Engineer: The target is a dynein light chain from Oomycota: MRGKVSSKTVVYAEDMTEPMLDKVTTLAKDAFQLQITAGKTFSSIADFIRRNMEKEYGRGWNCVVGNSFGAFVTHEIKTYVYFSVTFGVSILLWKT

The starting nanobody, numbered sequentially like the target, is: QVQLQESGGGLVQAGGSLRLSCAASGSISGIKSMGWYRQAPGKEREFVATIFWSGSTDYADSVKGRFTISRDNAKNTVYLQMNSLKPEDTAVYYCAVLRSSSYSSDELERYWGQGTQVTVSS

Here is the predicted structure of the unmutated complex.
Amino acid sequence: MRGKVSSKTVVYAEDMTEPMLDKVTTLAKDAFQLQITAGKTFSSIADFIRRNMEKEYGRGWNCVVGNSFGAFVTHEIKTYVYFSVTFGVSILLWKT
Amino acid sequence: QVQLQESGGGLVQAGGSLRLSCAASGSISGIKSMGWYRQAPGKEREFVATIFWSGSTDYADSVKGRFTISRDNAKNTVYLQMNSLKPEDTAVYYCAVLRSSSYSSDELERYWGQGTQVTVSS
């Protein structure tokens, strides 16, 4: 089977270190491969990102994946990002 | 352009273990992930496990805690260790590779193996 997966990273807002942002964008890109290849839901994708951030940076991570949403969250310093890696889908990730 | 060779399938009793292997050859530069899918008679092919070249892994809920996917860093070979096997794990298991297109790094191509039969008797 051959298919197209277009990925483009756009960061809308962040309070995050460069190494952490690199990790987050890699996780998001991996997660969206699962949507295309395995039919994973947005909530499963959010959980994948959350669990892998937890492994590396400790507990307390939260993730929202959706087409369009408004959100305001309290987060620890340097643990917030609002971004996209695929057209039409946004990701909000933060630690409390 | 990518050849996949699966091995390790067979007949095992419930509660037993098997280890599947899949070696990728040919146009293997640009691999993003390798994984396993399975198809039981009369059912659609379903996701089992994947390992990304970044090191992250994921599993279907039905196999979490029982199956482990791993990769040999020196080779383009992945393994699926299947423990605590159940009759409902009976299926043809297919290896799959996802790699970047030679034309664009934003395009992904998916290649399938021929499949290996796993049969779990009660």
């Amino acid at each position: 089977m051959r298919g197209k997966v277009s990925s483009k990273t756009v960061v809308y807002a962040e309070d995050m270190t460069e190494p952490m942002l690199d990790k987050v964008t890699t996780l998001a890109k991996d997660a969206f491969q699962l949507q295309i290849t395995a039919g994973k839901t947005f909530s499963s994708i959010a959980d994948f990102i959350r669990r892998n951030m937890e492994k590396e940076y400790g507990r307390g991570w939260n993730c929202v994946v959706g087409n369009s949403f408004g959100a305001f969250v309290t987060h620890e310093i340097k643990t917030y990002v609002y971004f996209s890696v695929t057209f039409g889908v946004s990701i909000l990730l933060w630690k409390t | 352009q990518v050849q996949l060779q699966e091995s390790g399938g067979g007949l095992v009793q419930a509660g037993g273990s098997l280890r599947l292997s899949c070696a990728a050859s040919g146009s293997i530069s640009g691999i993003k992930s390798m994984g396993w899918y399975r198809q039981a008679p009369g059912k659609e092919r379903e996701f089992v496990a994947t390992i990304f070249w970044s090191g992250s892994t994921d599993y279907a809920d039905s196999v979490k805690g029982r199956f482990t996917i791993s990769r040999d860093n020196a080779k383009n070979t992945v393994y699926l260790q299947m423990n605590s096997l159940k009759p409902e794990d009976t299926a043809v298991y297919y290896c799959a590779v996802l790699r970047s297109s030679s034309y664009s790094s934003d395009e992904l191509e998916r290649y399938w193996g021929q499949g290996t039969q796993v049969t779990v008797s009660s």

Analyst: Every structure and outcome here is a computed prediction, untested by experiment.

Engineer: Is a mutant with Y to L at position 59, E to R at 107 and R to Y at 110 going to bind worse than our starting baseline?

Analyst: Yes, it is predicted to be worse, with no reliable pose. In the baseline, CDR2's Y59 grazes target K40 and CDR3's E107 rests against target K4. Binder R110 packs on target M1 and T37 and hydrogen-bonds to both backbones. Any of the substitutions could be responsible.

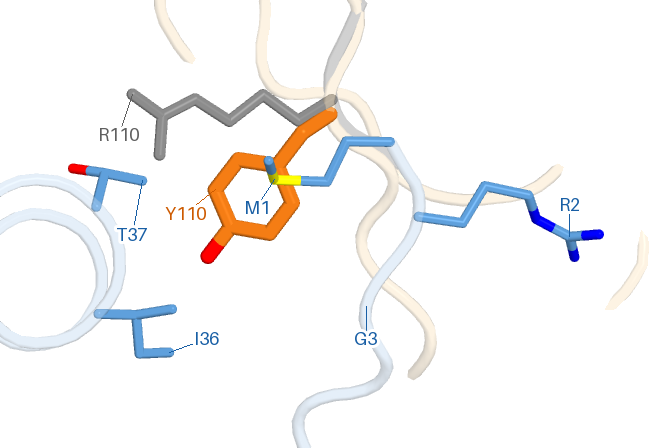
R to Y at position 110 near target M1 and T37, with the old side chain gray, the new one orange and target residues blue. These views use one predicted model apiece and draw its polar contacts as dashes; the text follows the consensus of the predictions, so the two can differ.

Engineer: How does E to P at position 109 compare with the baseline?

Analyst: It probably underperforms by a wide margin, and its placement is uncertain. This CDR3 glutamate forms a salt bridge with target R2. Proline removes the charge and constrains the backbone, either of which could unsettle the loop.

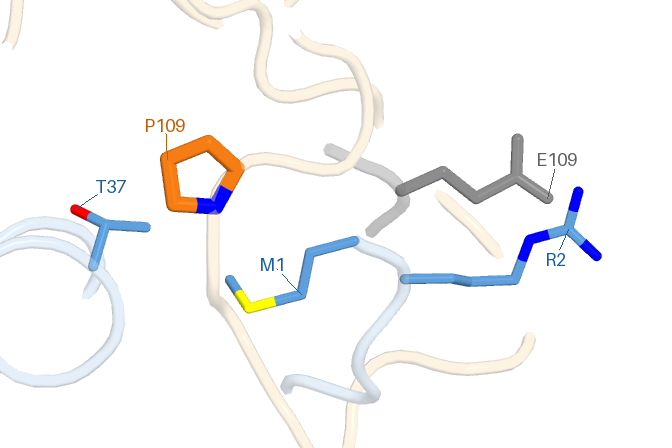
E to P at position 109, overlaid on the baseline pose near target R2.

Engineer: Should I order S to D at position 56, E to W at 109 and R to A at 110?

Analyst: Predicted binding drops sharply, so no. CDR2's S56 normally touches target F48, while the other substitutions remove the side chains that engage target R2 and T37. With no dependable pose, I cannot separate their effects.

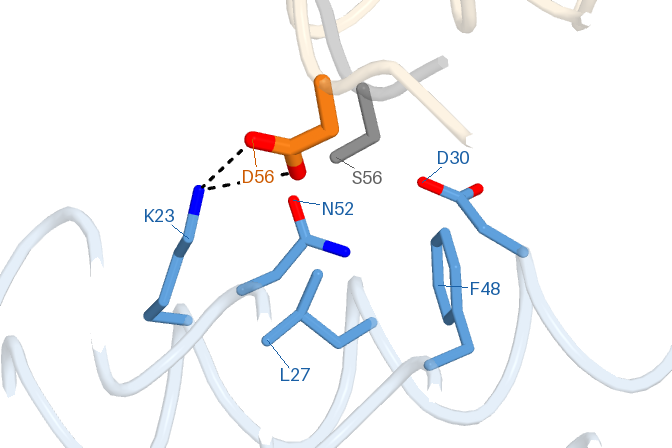
S to D at position 56, with target D30 and F48.

Engineer: Is F to L at position 52, with D to A at 58 and L to V at 98, predicted to bind more strongly?

Analyst: No, it appears far weaker and finds no convincing pose. In the baseline's CDR2, F52 lies against target D30, Q33, L34 and F48, and D58 pairs with target K40 and R51. CDR3's L98 covers target Q33 and T37. All three shrink, plausibly leaving gaps, and a charge is lost too.

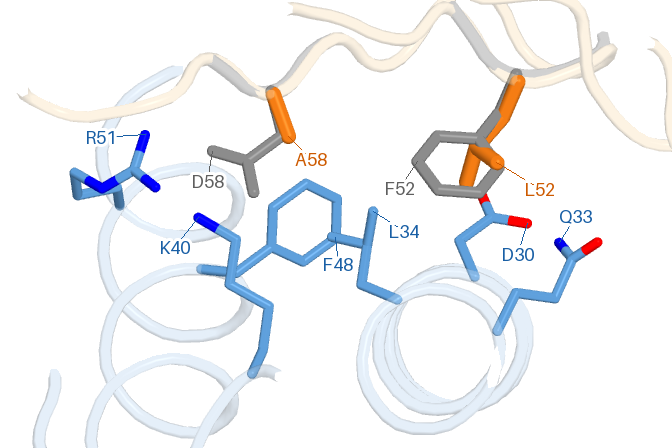
F to L at position 52 and D to A at 58, overlaid on the baseline pose near target L34, K40, F48 and R51.

Engineer: Does S to Y at position 100 favor binding?

Analyst: The prediction disfavors it, and the pose becomes uncertain. This CDR3 serine has no stable contact with the target, so the contacts do not explain the loss.

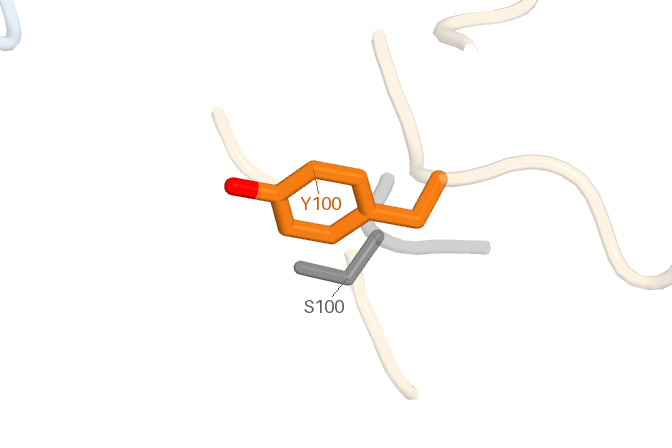
S to Y at position 100, with no target residue close enough to show.

Engineer: I need at least the baseline's binding. Does L to E at position 108 clear that bar?

Analyst: No, it is predicted to fall short, without a settled pose. This CDR3 leucine packs against target V5 and Q33. Glutamate may be costly because a charge must shed water to take that place.

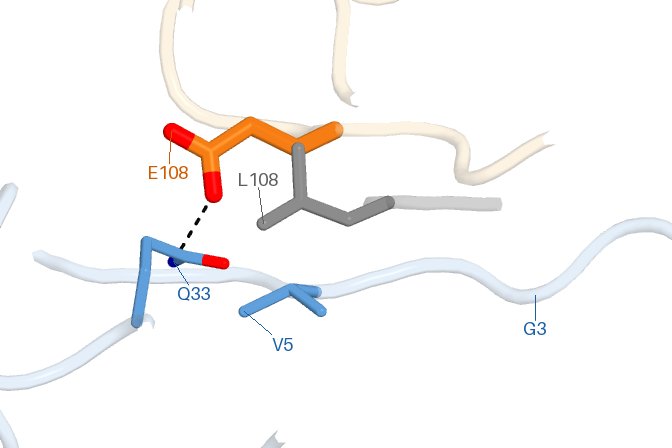
L to E at position 108, near target G3, V5 and Q33.

Engineer: Will F to R at position 52 bind worse?

Analyst: Yes, far worse in the prediction, with no trustworthy placement. Arginine could in principle pair with target D30, but it probably cannot replace the ring's nonpolar packing on target L34 and F48.

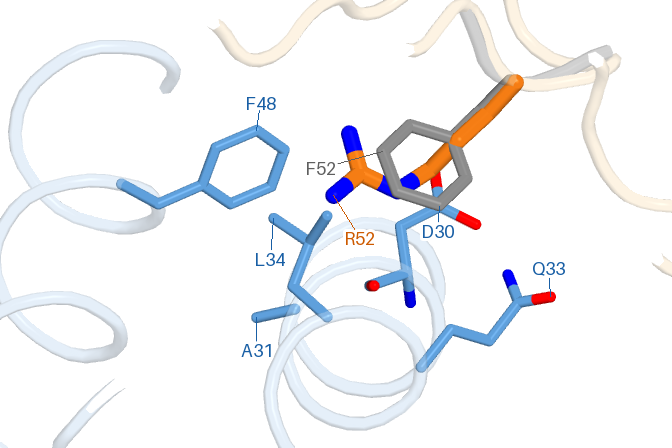
F to R at position 52, overlaid on the baseline pose near target D30, L34 and F48.

Engineer: Evaluate S to T at position 54, E to R at 107 and R to G at 110.

Analyst: That mutant probably underperforms the baseline, and its pose is unresolved. CDR2's S54 hydrogen-bonds to target D30. Threonine adds bulk there, arginine brings positive charge near target K4, and glycine removes the side chain reaching target T37. Each could contribute.

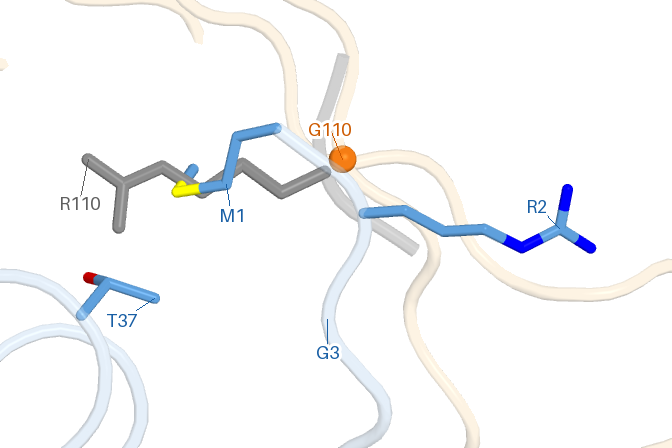
R to G at position 110, near target M1 and T37.

Engineer: Would I be ordering a better or worse binder with L to R at position 108?

Analyst: Much worse, by prediction, and it has no reliable pose. Both charges now fare poorly beside target V5 and Q33, suggesting that this site prefers an uncharged side chain.

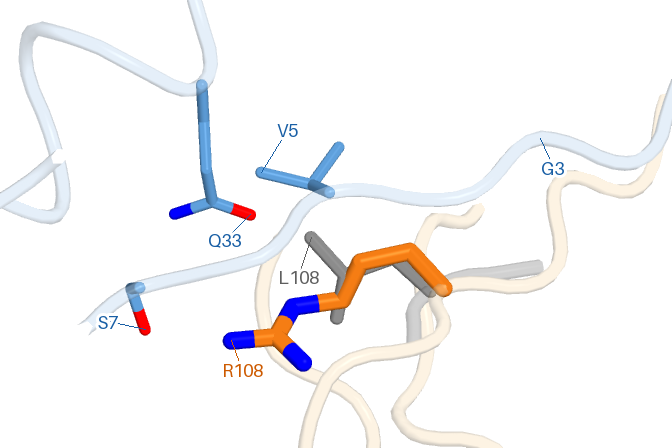
L to R at position 108, overlaid on the baseline pose near target V5 and Q33.

Engineer: Is L to W at position 108 predicted to bind more strongly?

Analyst: Yes, it appears stronger and becomes the baseline. Where leucine touches target V5 and Q33, tryptophan spreads across target M1 through K4 and helix residues Q33, I36 and T37, adding a backbone hydrogen bond with target G3. Binder R110 stops packing on target T37, but the broad ring seems to compensate by bridging the target's N-terminal strand and helix.

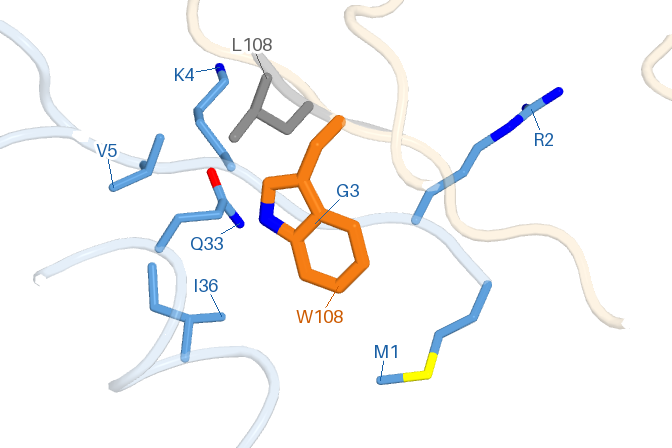
L to W at position 108, among target M1 through V5, Q33 and I36.

Engineer: Does D to N at position 58 favor binding or disfavor it?

Analyst: The prediction strongly disfavors it and offers no firm pose. Asparagine is about aspartate's size but neutral, which points to the salt bridges with target K40 and R51 as the important loss.

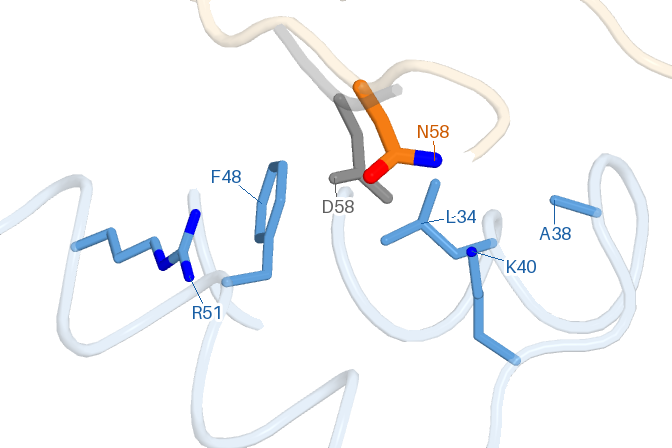
D to N at position 58, near target K40 and R51.

Engineer: Does F to L at position 52, alone, at least match the baseline?

Analyst: No, it is expected to fall far short, with its placement in doubt. Leucine is still hydrophobic, so the surface formed by target D30, L34 and F48 seems to need phenylalanine's size and flat shape.

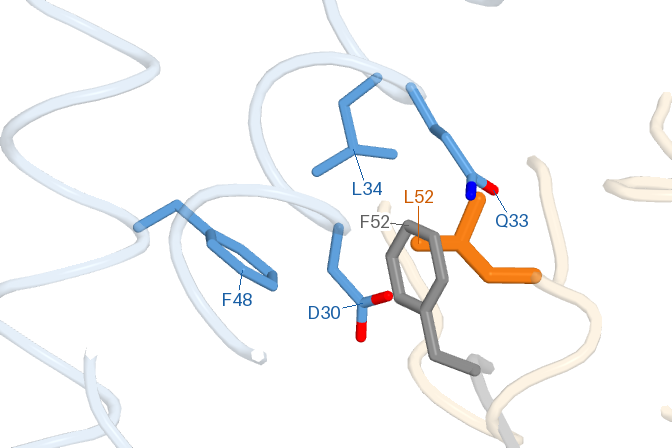
F to L at position 52, near target D30, L34 and F48.

Engineer: Is K to Q at position 32 going to bind worse?

Analyst: Yes, predicted binding is worse. This CDR1 lysine only brushes target Q33, whereas glutamine hydrogen-bonds to it. However, binder L98 loses its packing on target T37, and binder R110 its bond to that residue's backbone. Those losses may outweigh the gain.

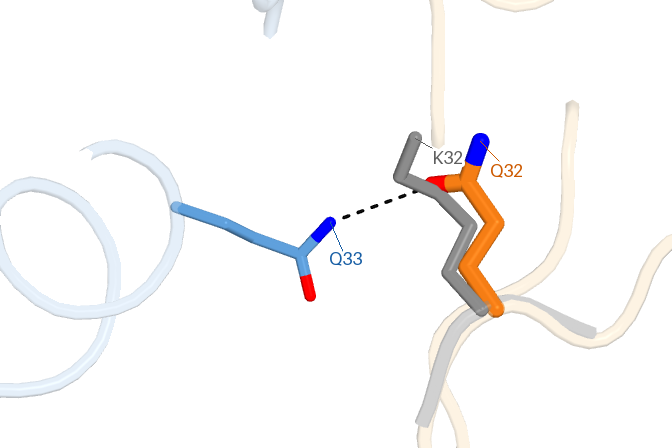
K to Q at position 32, beside target Q33.

Engineer: How does R to V at position 110 compare?

Analyst: It probably underperforms the baseline. Valine keeps the packing and backbone bond with target M1, but seems too short to reach target T37. Binder L98 also loses touch with that threonine, while binder W108 trades target K4 for V5.

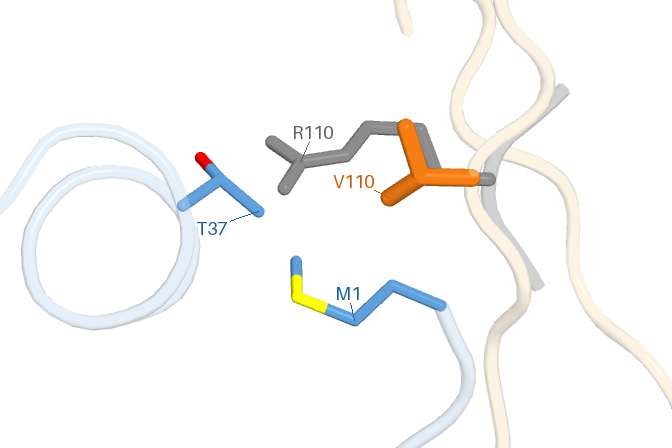
R to V at position 110, with target M1 and T37.

Engineer: Is L to Q at position 98 worth ordering?

Analyst: Yes, predicted binding improves greatly, and this becomes the baseline. Glutamine packs on target Q33 and T37 just as leucine does. Elsewhere, binder S33 gains a hydrogen bond to target Q33, and binder R110 packs on target T37 again. The benefit may be indirect, since position 98's own contacts do not explain it.

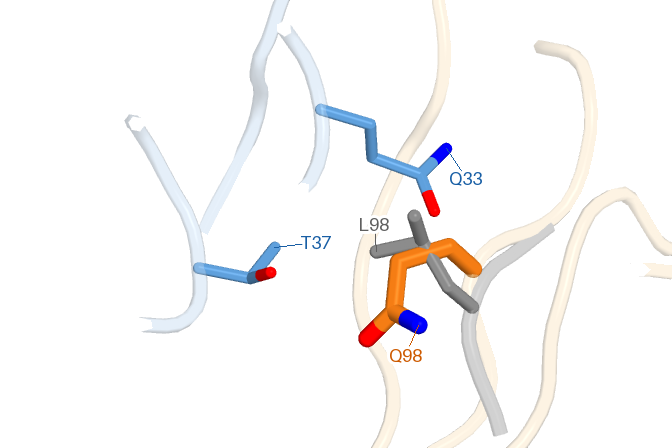
L to Q at position 98, beside target Q33 and T37.

Engineer: Is W back to L at position 108 now predicted to bind more strongly?

Analyst: No, it appears much weaker. Leucine keeps only target Q33, giving up target M1, G3, I36 and T37 along with the backbone bond. Binder Q98 also loses target Q33, and binder E107 its salt bridge with target K4. The large ring apparently steadies its neighbors too.

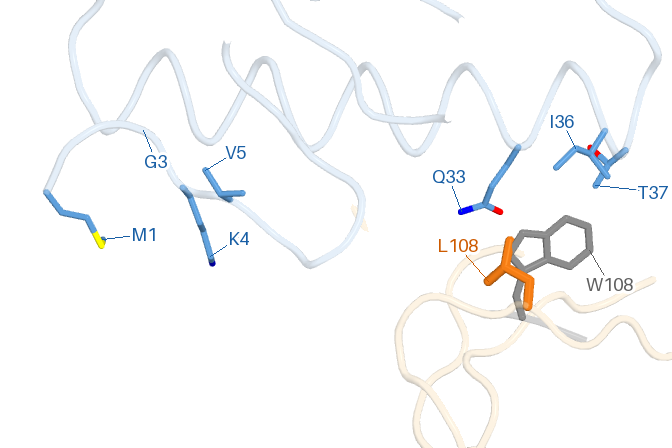
W to L at position 108, near target M1, G3, Q33 and I36.

Engineer: Do S to N at position 56, Q to L at 98 and R to L at 110 favor binding?

Analyst: Together they do in the prediction, giving a new baseline. Binder N56 hydrogen-bonds to target D30, replacing serine's contacts with target F48 and N52. Binder L98 still covers target Q33 and T37. Binder L110 keeps the backbone bond with target M1 and packs on target M1 and T37, though arginine's bond to the latter's backbone goes.

Framework Y37 gains packing and a hydrogen bond with target T37, and binder K32 settles against target Q33. Against that, binder Y59, E107 and W108 lose contacts with target K40, K4 and Q33, respectively. No single substitution can take the credit.

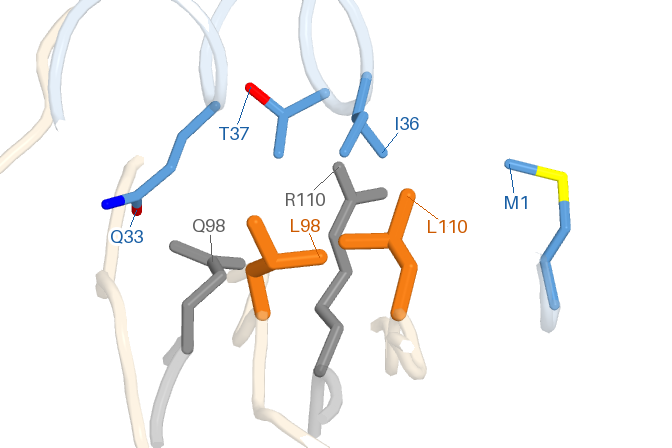
R to L at position 110 and Q to L at 98, near target M1, Q33 and T37.

Engineer: Does K to P at position 32, with S to D at 54 and L to Y at 110, meet the baseline's standard?

Analyst: No, it is predicted to fall far short and has no credible pose. Proline could distort CDR1 beside target Q33, aspartate could repel target D30 where serine bonds to it, and tyrosine could crowd target M1 and T37. These remain guesses.

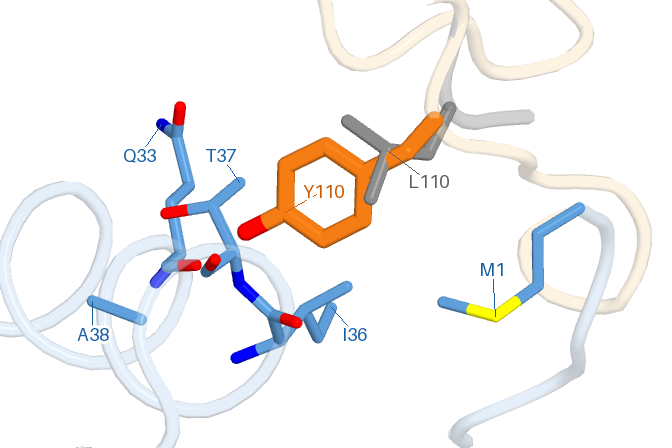
L to Y at position 110, overlaid on the baseline pose near target M1 and T37.

Engineer: Will K to Y at position 32, F to Y at 52 and N to S at 56 bind worse?

Analyst: Yes, far worse by prediction, with no secure placement. The substitutions put a ring beside target Q33, add a hydroxyl near target L34 and F48, and remove the asparagine bonded to target D30. Their individual effects are unknown.

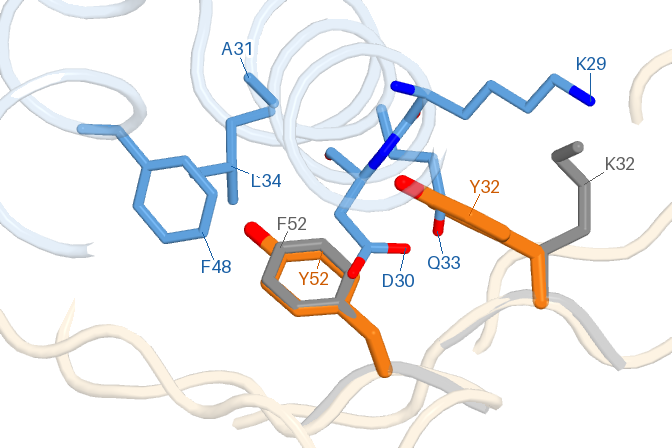
F to Y at position 52 and K to Y at 32, overlaid on the baseline pose near target D30, Q33, L34 and F48.

Engineer: Which design comes out best overall?

Analyst: The one carrying S to N at position 56, L to W at 108 and R to L at 110. It is predicted to bind far better than the start, with a confidently modelled interface: QVQLQESGGGLVQAGGSLRLSCAASGSISGIKSMGWYRQAPGKEREFVATIFWSGNTDYADSVKGRFTISRDNAKNTVYLQMNSLKPEDTAVYYCAVLRSSSYSSDEWELYWGQGTQVTVSS

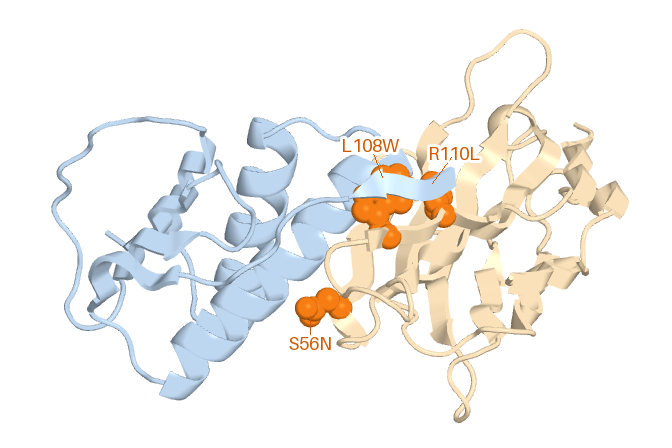
The final complex, with the target pale blue, the binder pale orange and side chains that differ from the start as orange spheres.

Engineer: What does this target want from a binder?

Analyst: Along the target's helices, the predictions favor phenylalanine at binder position 52 against target L34 and F48, and aspartate at 58 for target K40 and R51. Neutral hydrogen-bond donors at binder 54 and 56 meet target D30, while framework Y37 and F47 cover target T37 and L34, respectively. Binder position 98 accommodates leucine or glutamine, with glutamine favored in the direct comparison.

At the target's N-terminus, they favor backbone pairing with CDR3, tryptophan at binder 108, glutamate at 109 for target R2, and a side chain at 110 that reaches target T37, such as leucine or arginine. They argue against charge at binder 108, proline at 109, valine at 110, glutamine at 32, tyrosine at 100, neutralizing 58, or giving up the phenylalanine at 52.